Biochemist: The target is a bacterial TusA family sulfurtransferase: MKHDYEIDTFGLSCPVPIMKVAEEFKNIPEGSVLKVVASDEGIVEDLKSYCKKTNHEFLSYEISLPEYIVYVKK

The starting antibody Fv is: VH: QVQLVQSGAEVKKPGASVKVSCKASGYTSTKGPNNWMRQAPGQGLEWMGWIIPEDGSTTYADKFQGRVTFTLDTSISTAYMELSRLRSDDTAVYYCARPSHGSSSITFSKWGQGTLVTVSS VL: DVVMTQSPLSLPVTLGQPASISCRSSQSLANEEGFYFLHWYLQKPGQSPQLLIYLAMLQPWGVPDRFSGSGSGTDFTLKISRVEAEDVGVYYCMQSLQPPYTFGQGTKLEIK

This is the structural model for those sequences.
């Protein structure tokens, strides 16, 4: 999926990856697509809940072990 | 889906020890801490500590330090809690819990069914 | 140790009405990134506790949308927008910022 920004949270465990997403969202424009690379399978559920609660958009995810890749939109 | 199945109820005399097992099934994830809690009859929840499967390291709440031991047998996906020198106020339901995903210790999303340990003369 | 104080300890509610439970900690539950390590559990009669809310506001899959969490610092709230019969039980807040992890005393929700 095409994206505007990317962060790497590989090797980090819940809740650190969603914390890094929240911080990155402060620094990118509205409507930007952020690619999140993680090794923690929990990132998918965490970001679905985070986007729902913060009115951001959960777009999609891919699994390419050992990576979980999630796309979210500010 | 992950299930945590605990060993059956136990009746013990003061001064004895008890060992409660907690077997994980359904999923193969062994990451993330195995936590132990207890709940005395009619009372609230109390955290006892955790064991980290990745390196076997343990953290015990101070009031249990010296009396409790957590161990793992990763070959059968089973965690153990042993509490020694039992006394009547150790009567409680003992729970194991772990995250359902990742290695985080912040979410106890999967709980065992509980094991009643009764300590009486 | 971080002391967790819930109020009320007993909460009779009419079916279909909102409910609100307060949890107060003896120190801030924020980590260095500003996330609050405060979680809510429900223990239904005769059952093990189940996670309702984590990190003060996030909701695990399968938890009904009528449950919501809010708060910051030392002051947190669980809200149920419309109480159903299946919501009966004891609600606990818990902190996991630092060991020992500690629970509130519990709030018993009953239908009146």
């Amino acid at each position: 999926m095409k994206h505007d920004y990317e962060i790497d949270t590989f090797g980090l465990s819940c809740p650190v990856p969603i914390m890094k997403v929240a911080e990155e969202f402060k620094n990118i424009p509205e409507g930007s697509v952020l690619k999140v690379v993680a090794s923690d399978e929990g990132i998918v559920e965490d970001l679905k809940s985070y986007c729902k609660k913060t009115n951001h958009e959960f777009l999609s995810y891919e699994i390419s072990l050992p990576e979980y890749i999630v796309y979210v939109k500010k | 889906q992950v299930q945590l199945v605990q060993s059956g109820a136990e009746v013990k005399k003061p001064g004895a020890s008890v060992k409660v097992s907690c077997k994980a099934s359904g999923y193969t994830s062994t990451k993330g801490p195995n936590n132990w809690m207890r709940q005395a009859p009619g009372q609230g929840l109390e955290w006892m500590g955790w064991i980290i499967p990745e390196d076997g390291s343990t953290t015990y709440a101070d009031k249990f330090q010296g009396r409790v031991t957590f161990t793992l047998d990763t070959s059968i996906s089973t965690a153990y809690m042993e509490l020694s020198r039992l006394r009547s106020d150790d009567t409680a339901v003992y729970y194991c819990a772990r995250p359902s995903h990742g290695s985080s210790s912040i979410t106890f999303s999967k709980w065992g069914q509980g094991t009643l340990v009764t300590v009486s003369s | 140790d971080v002391v967790m104080t819930q109020s009320p300890l007993s909460l009779p509610v009419t079916l279909g009405q909102p409910a609100s439970i307060s949890c107060r900690s003896s120190q801030s539950l924020a980590n260095e990134e500003g996330f609050y390590f405060l979680h809510w559990y429900l223990q239904k009669p005769g059952q093990s506790p189940q996670l309702l809310i984590y990190l003060a506001m996030l909701q695990p899959w399968g938890v009904p949308d009528r449950f919501s969490g809010s708060g910051s610092g030392t002051d947190f709230t669980l809200k149920i927008s419309r109480v159903e019969a299946e919501d009966v039980g004891v609600y606990y807040c818990m902190q996991s910022l630092q060991p020992p992890y500690t629970f509130g005393q519990g709030t018993k929700l009953e239908i009146k």

Structural biologist: Every structure here is predicted, and every change in binding is computed from those structures rather than measured.

Biochemist: Numbering each chain sequentially, with H: and L: marking the antibody's heavy and light chains, what do L:Y54G and L:L58V do?

Structural biologist: Predicted binding is far weaker. In the starting design, our baseline, framework residue L:Tyr54 lies against target Asp46 and hydrogen-bonds to it, while L:Leu58 in CDR-L2 rests on target Ser49 and Tyr50. Glycine removes the ring and hydroxyl, and valine shortens the reach. The candidate cannot be placed reliably, and either loss could contribute.

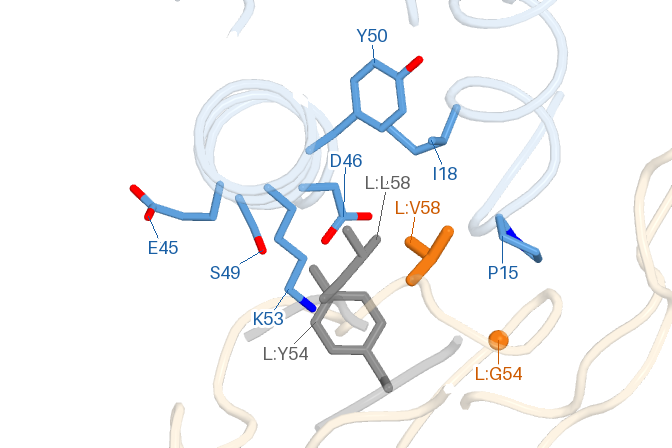
L:Y54G and L:L58V near target Asp46, Ser49 and Tyr50, with old side chains gray, new ones orange and target residues blue. The close-ups each come from a single predicted structure, whose polar contacts are dashed; only those that persist from model to model count as bonds in the text.

Biochemist: What about H:G102P with H:S103E, in CDR-H3?

Structural biologist: Predicted binding hardly changes. H:Gly102 grazes target Glu41 and Gly42, whereas proline has no steady partner. H:Ser103 brushes target Ser13 and Asp40, and glutamate there gains a backbone hydrogen bond with Ser13. Meanwhile H:His101 leaves target Glu41, so gains and losses may cancel. Neither mutation is kept.

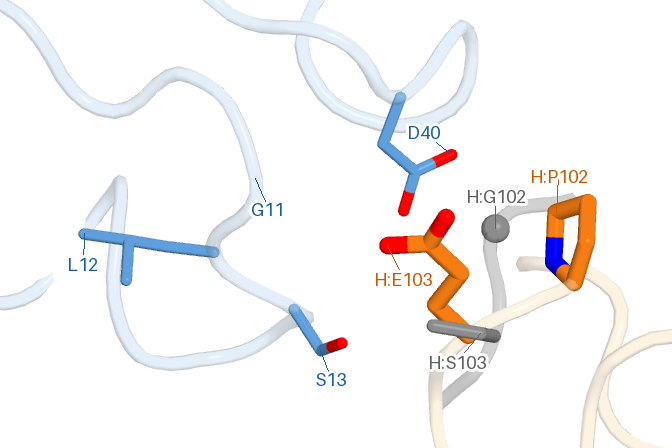
H:G102P and H:S103E beside target Ser13 and Asp40.

Biochemist: And L:F35P, in CDR-L1?

Structural biologist: That weakens predicted binding. L:Phe35 covers Ile18, Met19 and Ala22, a hydrophobic patch on a target helix. No dependable pose emerges with proline, which probably covers less of the patch and may also bend the loop.

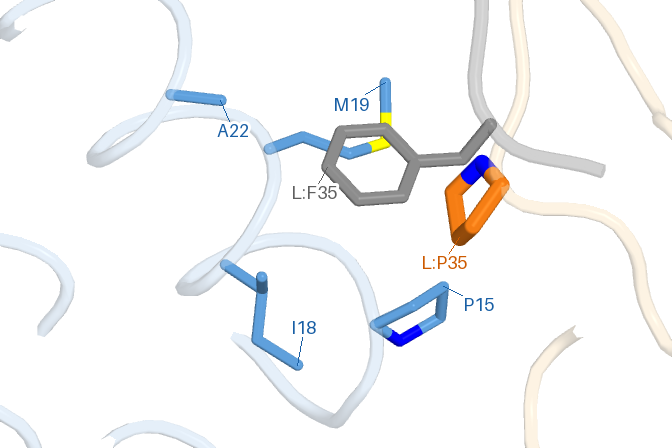
L:F35P with target Ile18, Met19 and Ala22.

Biochemist: How does the candidate with H:S103R, H:S104I and L:M57G fare?

Structural biologist: Its predicted binding is weaker. In the baseline, H:Ser103 skims target Ser13 and Asp40, H:Ser104 meets target Cys14, and L:Met57 in CDR-L2 lies on target Tyr50. Bulkier residues might crowd CDR-H3 while glycine uncovers the tyrosine, but the new arrangement is too uncertain to tell.

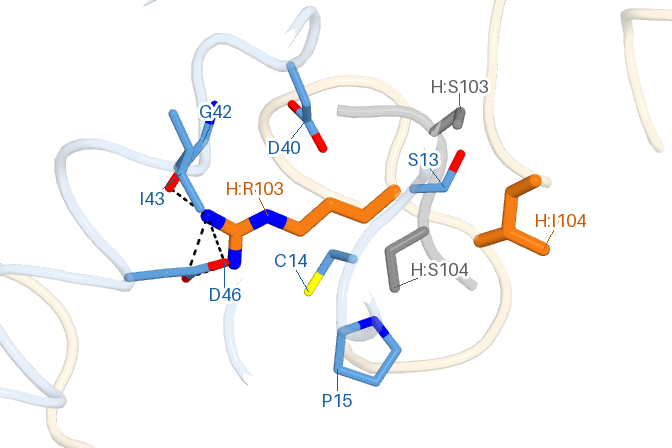
H:S103R and H:S104I near target Ser13, Cys14 and Asp40.

Biochemist: What does H:S103H do alone?

Structural biologist: It leaves predicted binding about level. Where serine makes only glancing contact, histidine touches target Glu45 and hydrogen-bonds to it, and L:Trp61 also settles against Glu45. The cost of taking water from polar groups may offset these gains. Serine stays.

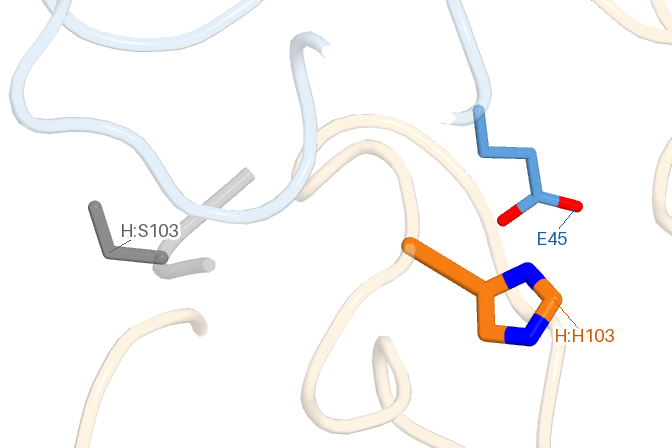
H:S103H beside target Glu45, with the old binder laid onto the new pose.

Biochemist: And adding a hydroxyl in CDR-L1, with L:F37Y?

Structural biologist: There is no real change in predicted binding. L:Phe37 touches target Pro15 and Met19, and tyrosine retains only Met19. Either ring seems acceptable, but the hydroxyl gains no hydrogen bond to the target. The baseline stands.

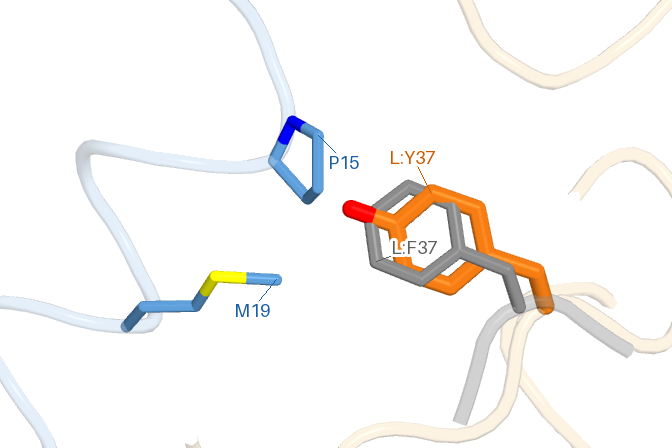
L:F37Y with target Pro15 and Met19.

Biochemist: What happens with H:S104T, H:I106V and L:F35L together?

Structural biologist: Predicted binding becomes much weaker. H:Ser104 and H:Ile106 in CDR-H3 share target Cys14, the isoleucine also reaches target Pro15, and L:Phe35 covers the patch around target Met19. Each mutation is conservative, yet together they may spoil the fit to this nonpolar surface. There is no trustworthy pose, and I cannot single one out.

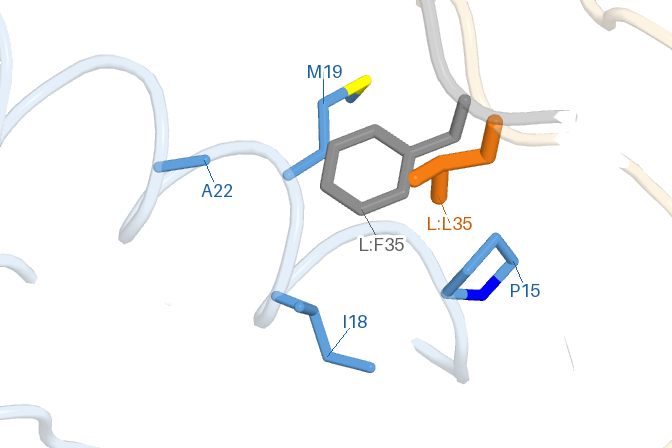
L:F35L near target Pro15, Ile18, Met19 and Ala22.

Biochemist: What about L:L58V by itself?

Structural biologist: Far weaker predicted binding results. Leucine fits against target Ser49 and Tyr50, while the valine candidate has no well-defined placement. Valine is also hydrophobic, but it is shorter and branches closer to the backbone, so reach or shape probably matters. This mutation could account for the first candidate's decline, leaving the effect of L:Y54G unknown.

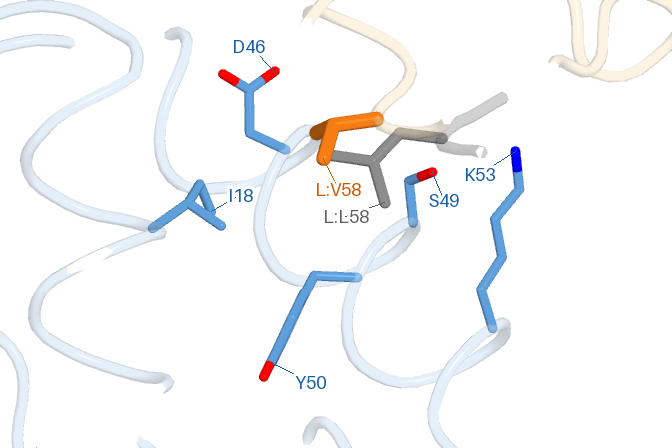
L:L58V beside target Ser49 and Tyr50.

Biochemist: And H:H101Y with H:I106L, both in CDR-H3?

Structural biologist: The pair is predicted to bind more weakly. H:His101 leans on target Glu41, and H:Ile106 on target Cys14 and Pro15. A larger ring or different branching could disturb those fits, though the new contacts cannot be resolved.

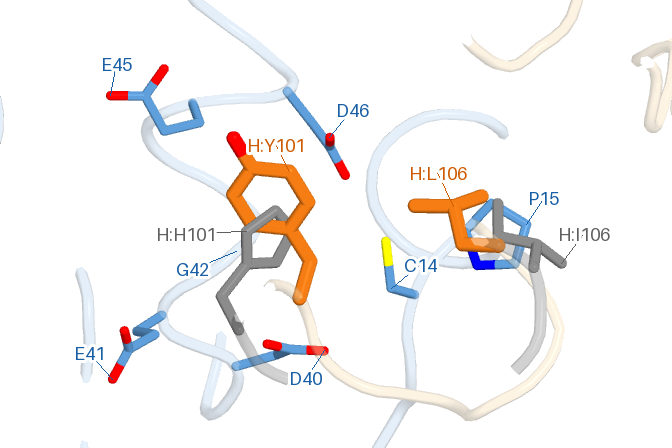
H:H101Y and H:I106L with target Cys14, Pro15 and Glu41.

Biochemist: What does H:S100R do in the same loop?

Structural biologist: Predicted binding is stronger. Serine has no consistent contact, but arginine lies against target Glu45 and forms salt bridges with both Glu45 and Asp46. L:Trp61 also comes to rest on Glu45. A long, positive side chain appears well suited to this acidic stretch of helix, and the candidate becomes the baseline.

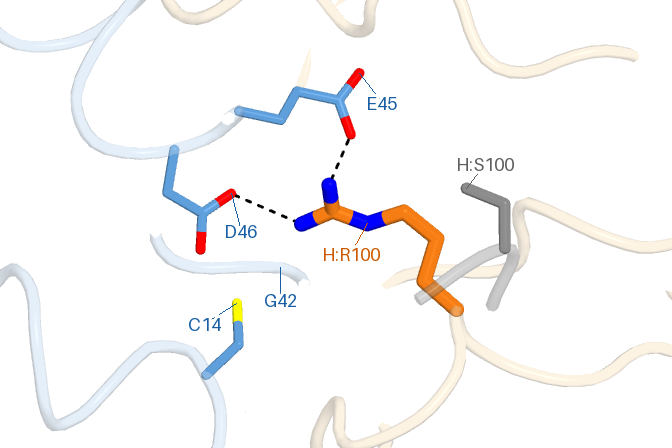
H:S100R near target Glu45 and Asp46.

Biochemist: On that baseline, what comes of L:N31M, L:L55F and L:M57F?

Structural biologist: They strengthen predicted binding, and all three carry forward. In CDR-L1, L:Asn31 only grazes target Met19, whereas methionine sits on target Pro15. In CDR-L2, L:Leu55 skims target Pro15 and Ile18, and L:Met57 now just brushes target Lys53 and Thr54. Their replacements fit more closely, L:Phe55 on Cys14 and Pro15 and L:Phe57 on Tyr50 and Lys53.

Elsewhere, H:Ser105 gains target Cys14 and L:Glu32 gains Met19, while H:Ile106 loses Pro15, L:Phe37 loses Met19, and L:Glu33 nears the like charge of target Glu23. Burying more nonpolar surface plausibly explains the gain, but the credit belongs to the group.

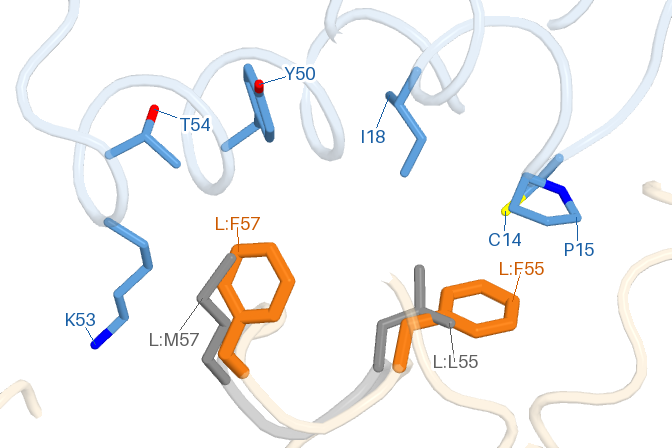
L:L55F and L:M57F with target Cys14, Pro15, Tyr50 and Lys53.

Biochemist: How about L:E33V and L:F35D, in CDR-L1?

Structural biologist: Predicted binding is much weaker, with no reliable pose. L:Glu33 touches target Met19 and Glu23 and, despite that nearby negative charge, forms a salt bridge with target Lys26. Valine would remove both the repulsion and the bridge. L:Phe35 here covers target Ile18, Met19, Ala22 and Tyr50, where burying a charged aspartate is probably costly. Either mutation could contribute.

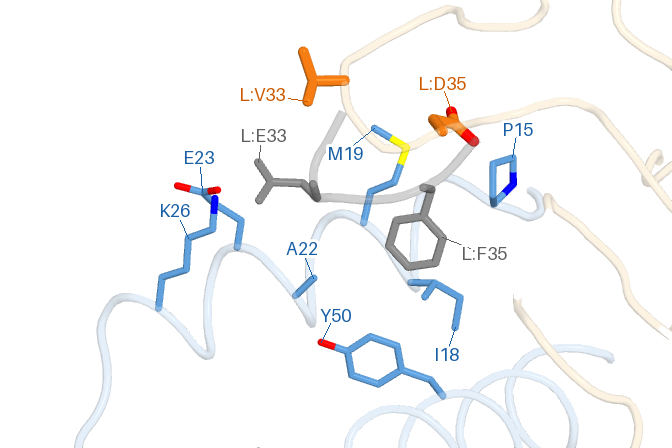
L:E33V and L:F35D near target Ile18, Met19, Glu23 and Lys26.

Biochemist: What if L:F55L restores the original leucine?

Structural biologist: Predicted binding stays much the same. Phenylalanine contacts target Cys14 and Pro15, while leucine scarcely reaches Pro15. CDR-H3 may compensate, as H:Ile106 regains Pro15 and H:Ser104 replaces H:Ser105 on Cys14. This suggests the earlier gain owes more to L:Met31, L:Phe57 or both. The baseline keeps L:Phe55.

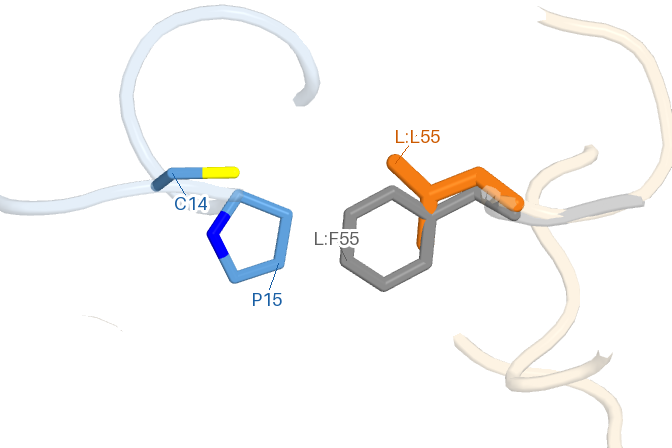
L:F55L beside target Cys14 and Pro15.

Biochemist: And H:G32A in CDR-H1, with H:I106T in CDR-H3?

Structural biologist: This candidate has stronger predicted binding and becomes the baseline. Neither position contacts the target steadily before or after, and H:Arg100 even loses its salt bridge to target Asp46, so the contacts do not explain the gain. An effect on loop shape is possible, but that is a guess.

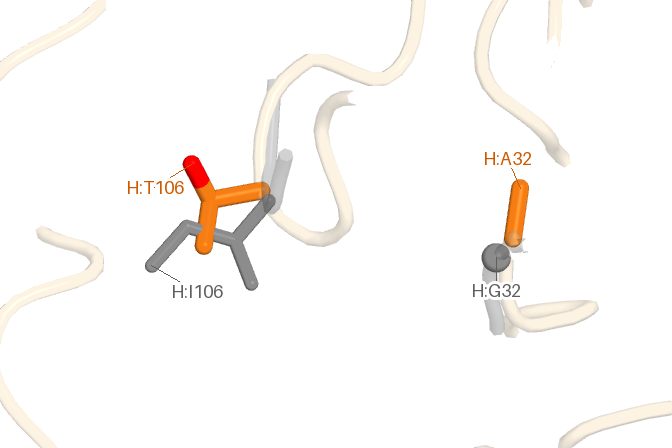
H:G32A and H:I106T, with no target residue close enough to be drawn.

Biochemist: What does L:W61Y do in CDR-L2?

Structural biologist: Predicted binding is essentially unchanged. Both rings lie against target Glu45, and the backbone hydrogen bond to it persists, which may be why the swap is tolerated. L:Met31 picks up target Met19, while H:His101 loses target Gly42. Tryptophan stays.

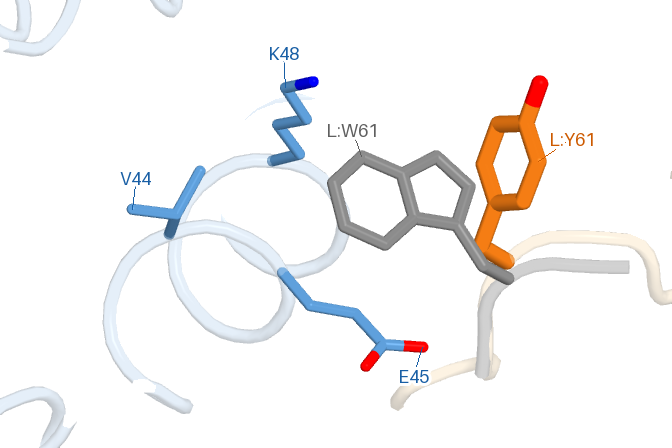
L:W61Y with target Val44, Glu45 and Lys48.

Biochemist: And H:R100F?

Structural biologist: With phenylalanine, predicted binding is weaker. Arginine's salt bridge to target Glu45 gives way to a faint touch. Since both serine and phenylalanine fall short of arginine, positive charge at the right reach seems to matter more than bulk.

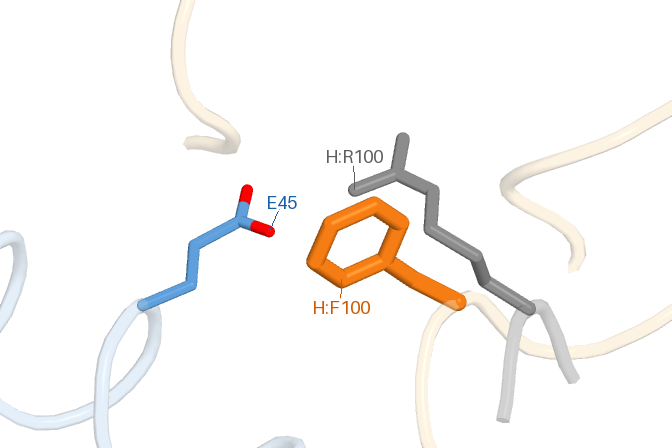
H:R100F beside target Glu45.

Biochemist: What about H:S103Q with L:L58Y?

Structural biologist: They make predicted binding far weaker. H:Ser103 now nestles against target Ser13 and Cys14, whereas glutamine hydrogen-bonds to target Glu45. L:Tyr58 keeps leucine's contacts with target Ser49 and Tyr50 and adds Lys53. However, L:Met31 moves from target Pro15 to Met19, L:Glu33 leaves Met19, L:Phe35 gains target Ala22, and H:His101 loses target Gly42. The larger ring may shift the whole fit, although the contacts do not clearly explain so large a drop, and neither mutation is isolated.

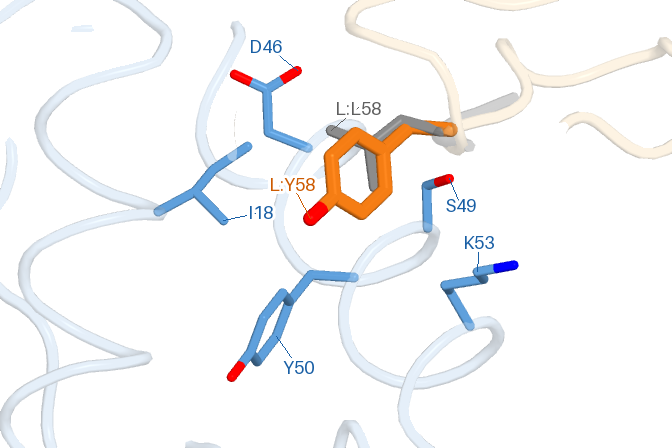
L:L58Y near target Ser49, Tyr50 and Lys53.

Biochemist: And L:F55M with L:F57N?

Structural biologist: Predicted binding comes out much weaker. L:Met55 keeps target Pro15 but loses Cys14, and L:Asn57 keeps target Lys53 but loses Tyr50. CDR-L1 contacts change too: L:Glu33 leaves target Met19 and Glu23, while L:Met31, L:Phe35 and L:Phe37 gain target Met19, Ala22 and Pro15, respectively. Because L:Leu55 is tolerated, losing the ring against Tyr50 is the likelier cause, though that is an inference.

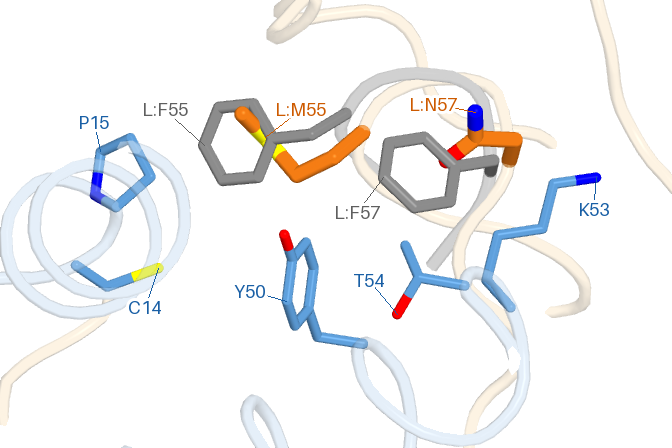
L:F55M and L:F57N with target Cys14, Pro15, Tyr50 and Lys53.

Biochemist: Which design is best overall?

Structural biologist: The one carrying H:G32A, H:S100R, H:I106T, L:N31M, L:L55F and L:M57F. Its predicted binding is far stronger than the starting design's, with moderate confidence in the modelled interface.

Its sequence is: VH: QVQLVQSGAEVKKPGASVKVSCKASGYTSTKAPNNWMRQAPGQGLEWMGWIIPEDGSTTYADKFQGRVTFTLDTSISTAYMELSRLRSDDTAVYYCARPRHGSSSTTFSKWGQGTLVTVSS VL: DVVMTQSPLSLPVTLGQPASISCRSSQSLAMEEGFYFLHWYLQKPGQSPQLLIYFAFLQPWGVPDRFSGSGSGTDFTLKISRVEAEDVGVYYCMQSLQPPYTFGQGTKLEIK

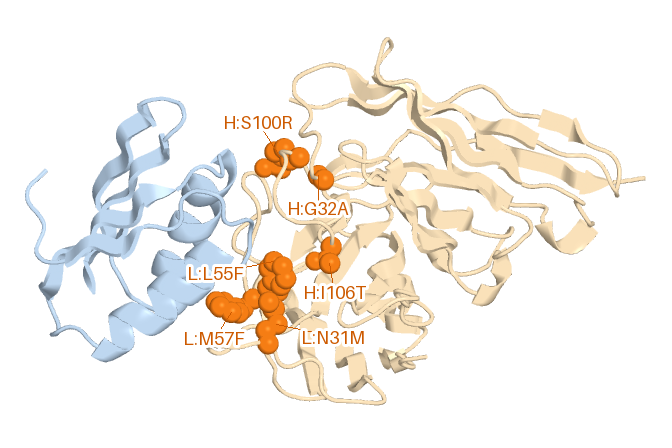
The final complex, with the target pale blue, the binder pale orange and side chains that differ from the start as orange spheres.

Biochemist: So what does this target want from a binder?

Structural biologist: The predictions favor a long, positive side chain facing target Glu45, as H:Arg100 provides, together with well-fitted hydrophobic groups from the light chain. The clearest are L:Phe35 on target Ile18 and Met19, and L:Leu58 on target Ser49 and Tyr50. L:Phe57 on Tyr50 and Lys53, and L:Met31 on Pro15, have support only from combined mutations, as do H:Ala32 and H:Thr106. The model also retains the hydrogen bond from L:Tyr54 to target Asp46 and a salt bridge from L:Asp65 to target Lys52, though their individual worth is unknown.

There is some latitude: L:Phe37 and L:Trp61 accept tyrosine, and L:Phe55 accepts leucine. The predictions disfavor shortening L:Leu58 to valine, giving up the ring of L:Phe35 or probably L:Phe57, and removing the charge of H:Arg100. They also give no reason to chase extra hydrogen bonds by replacing H:Ser103, since no candidate that gains one there is predicted to bind more strongly.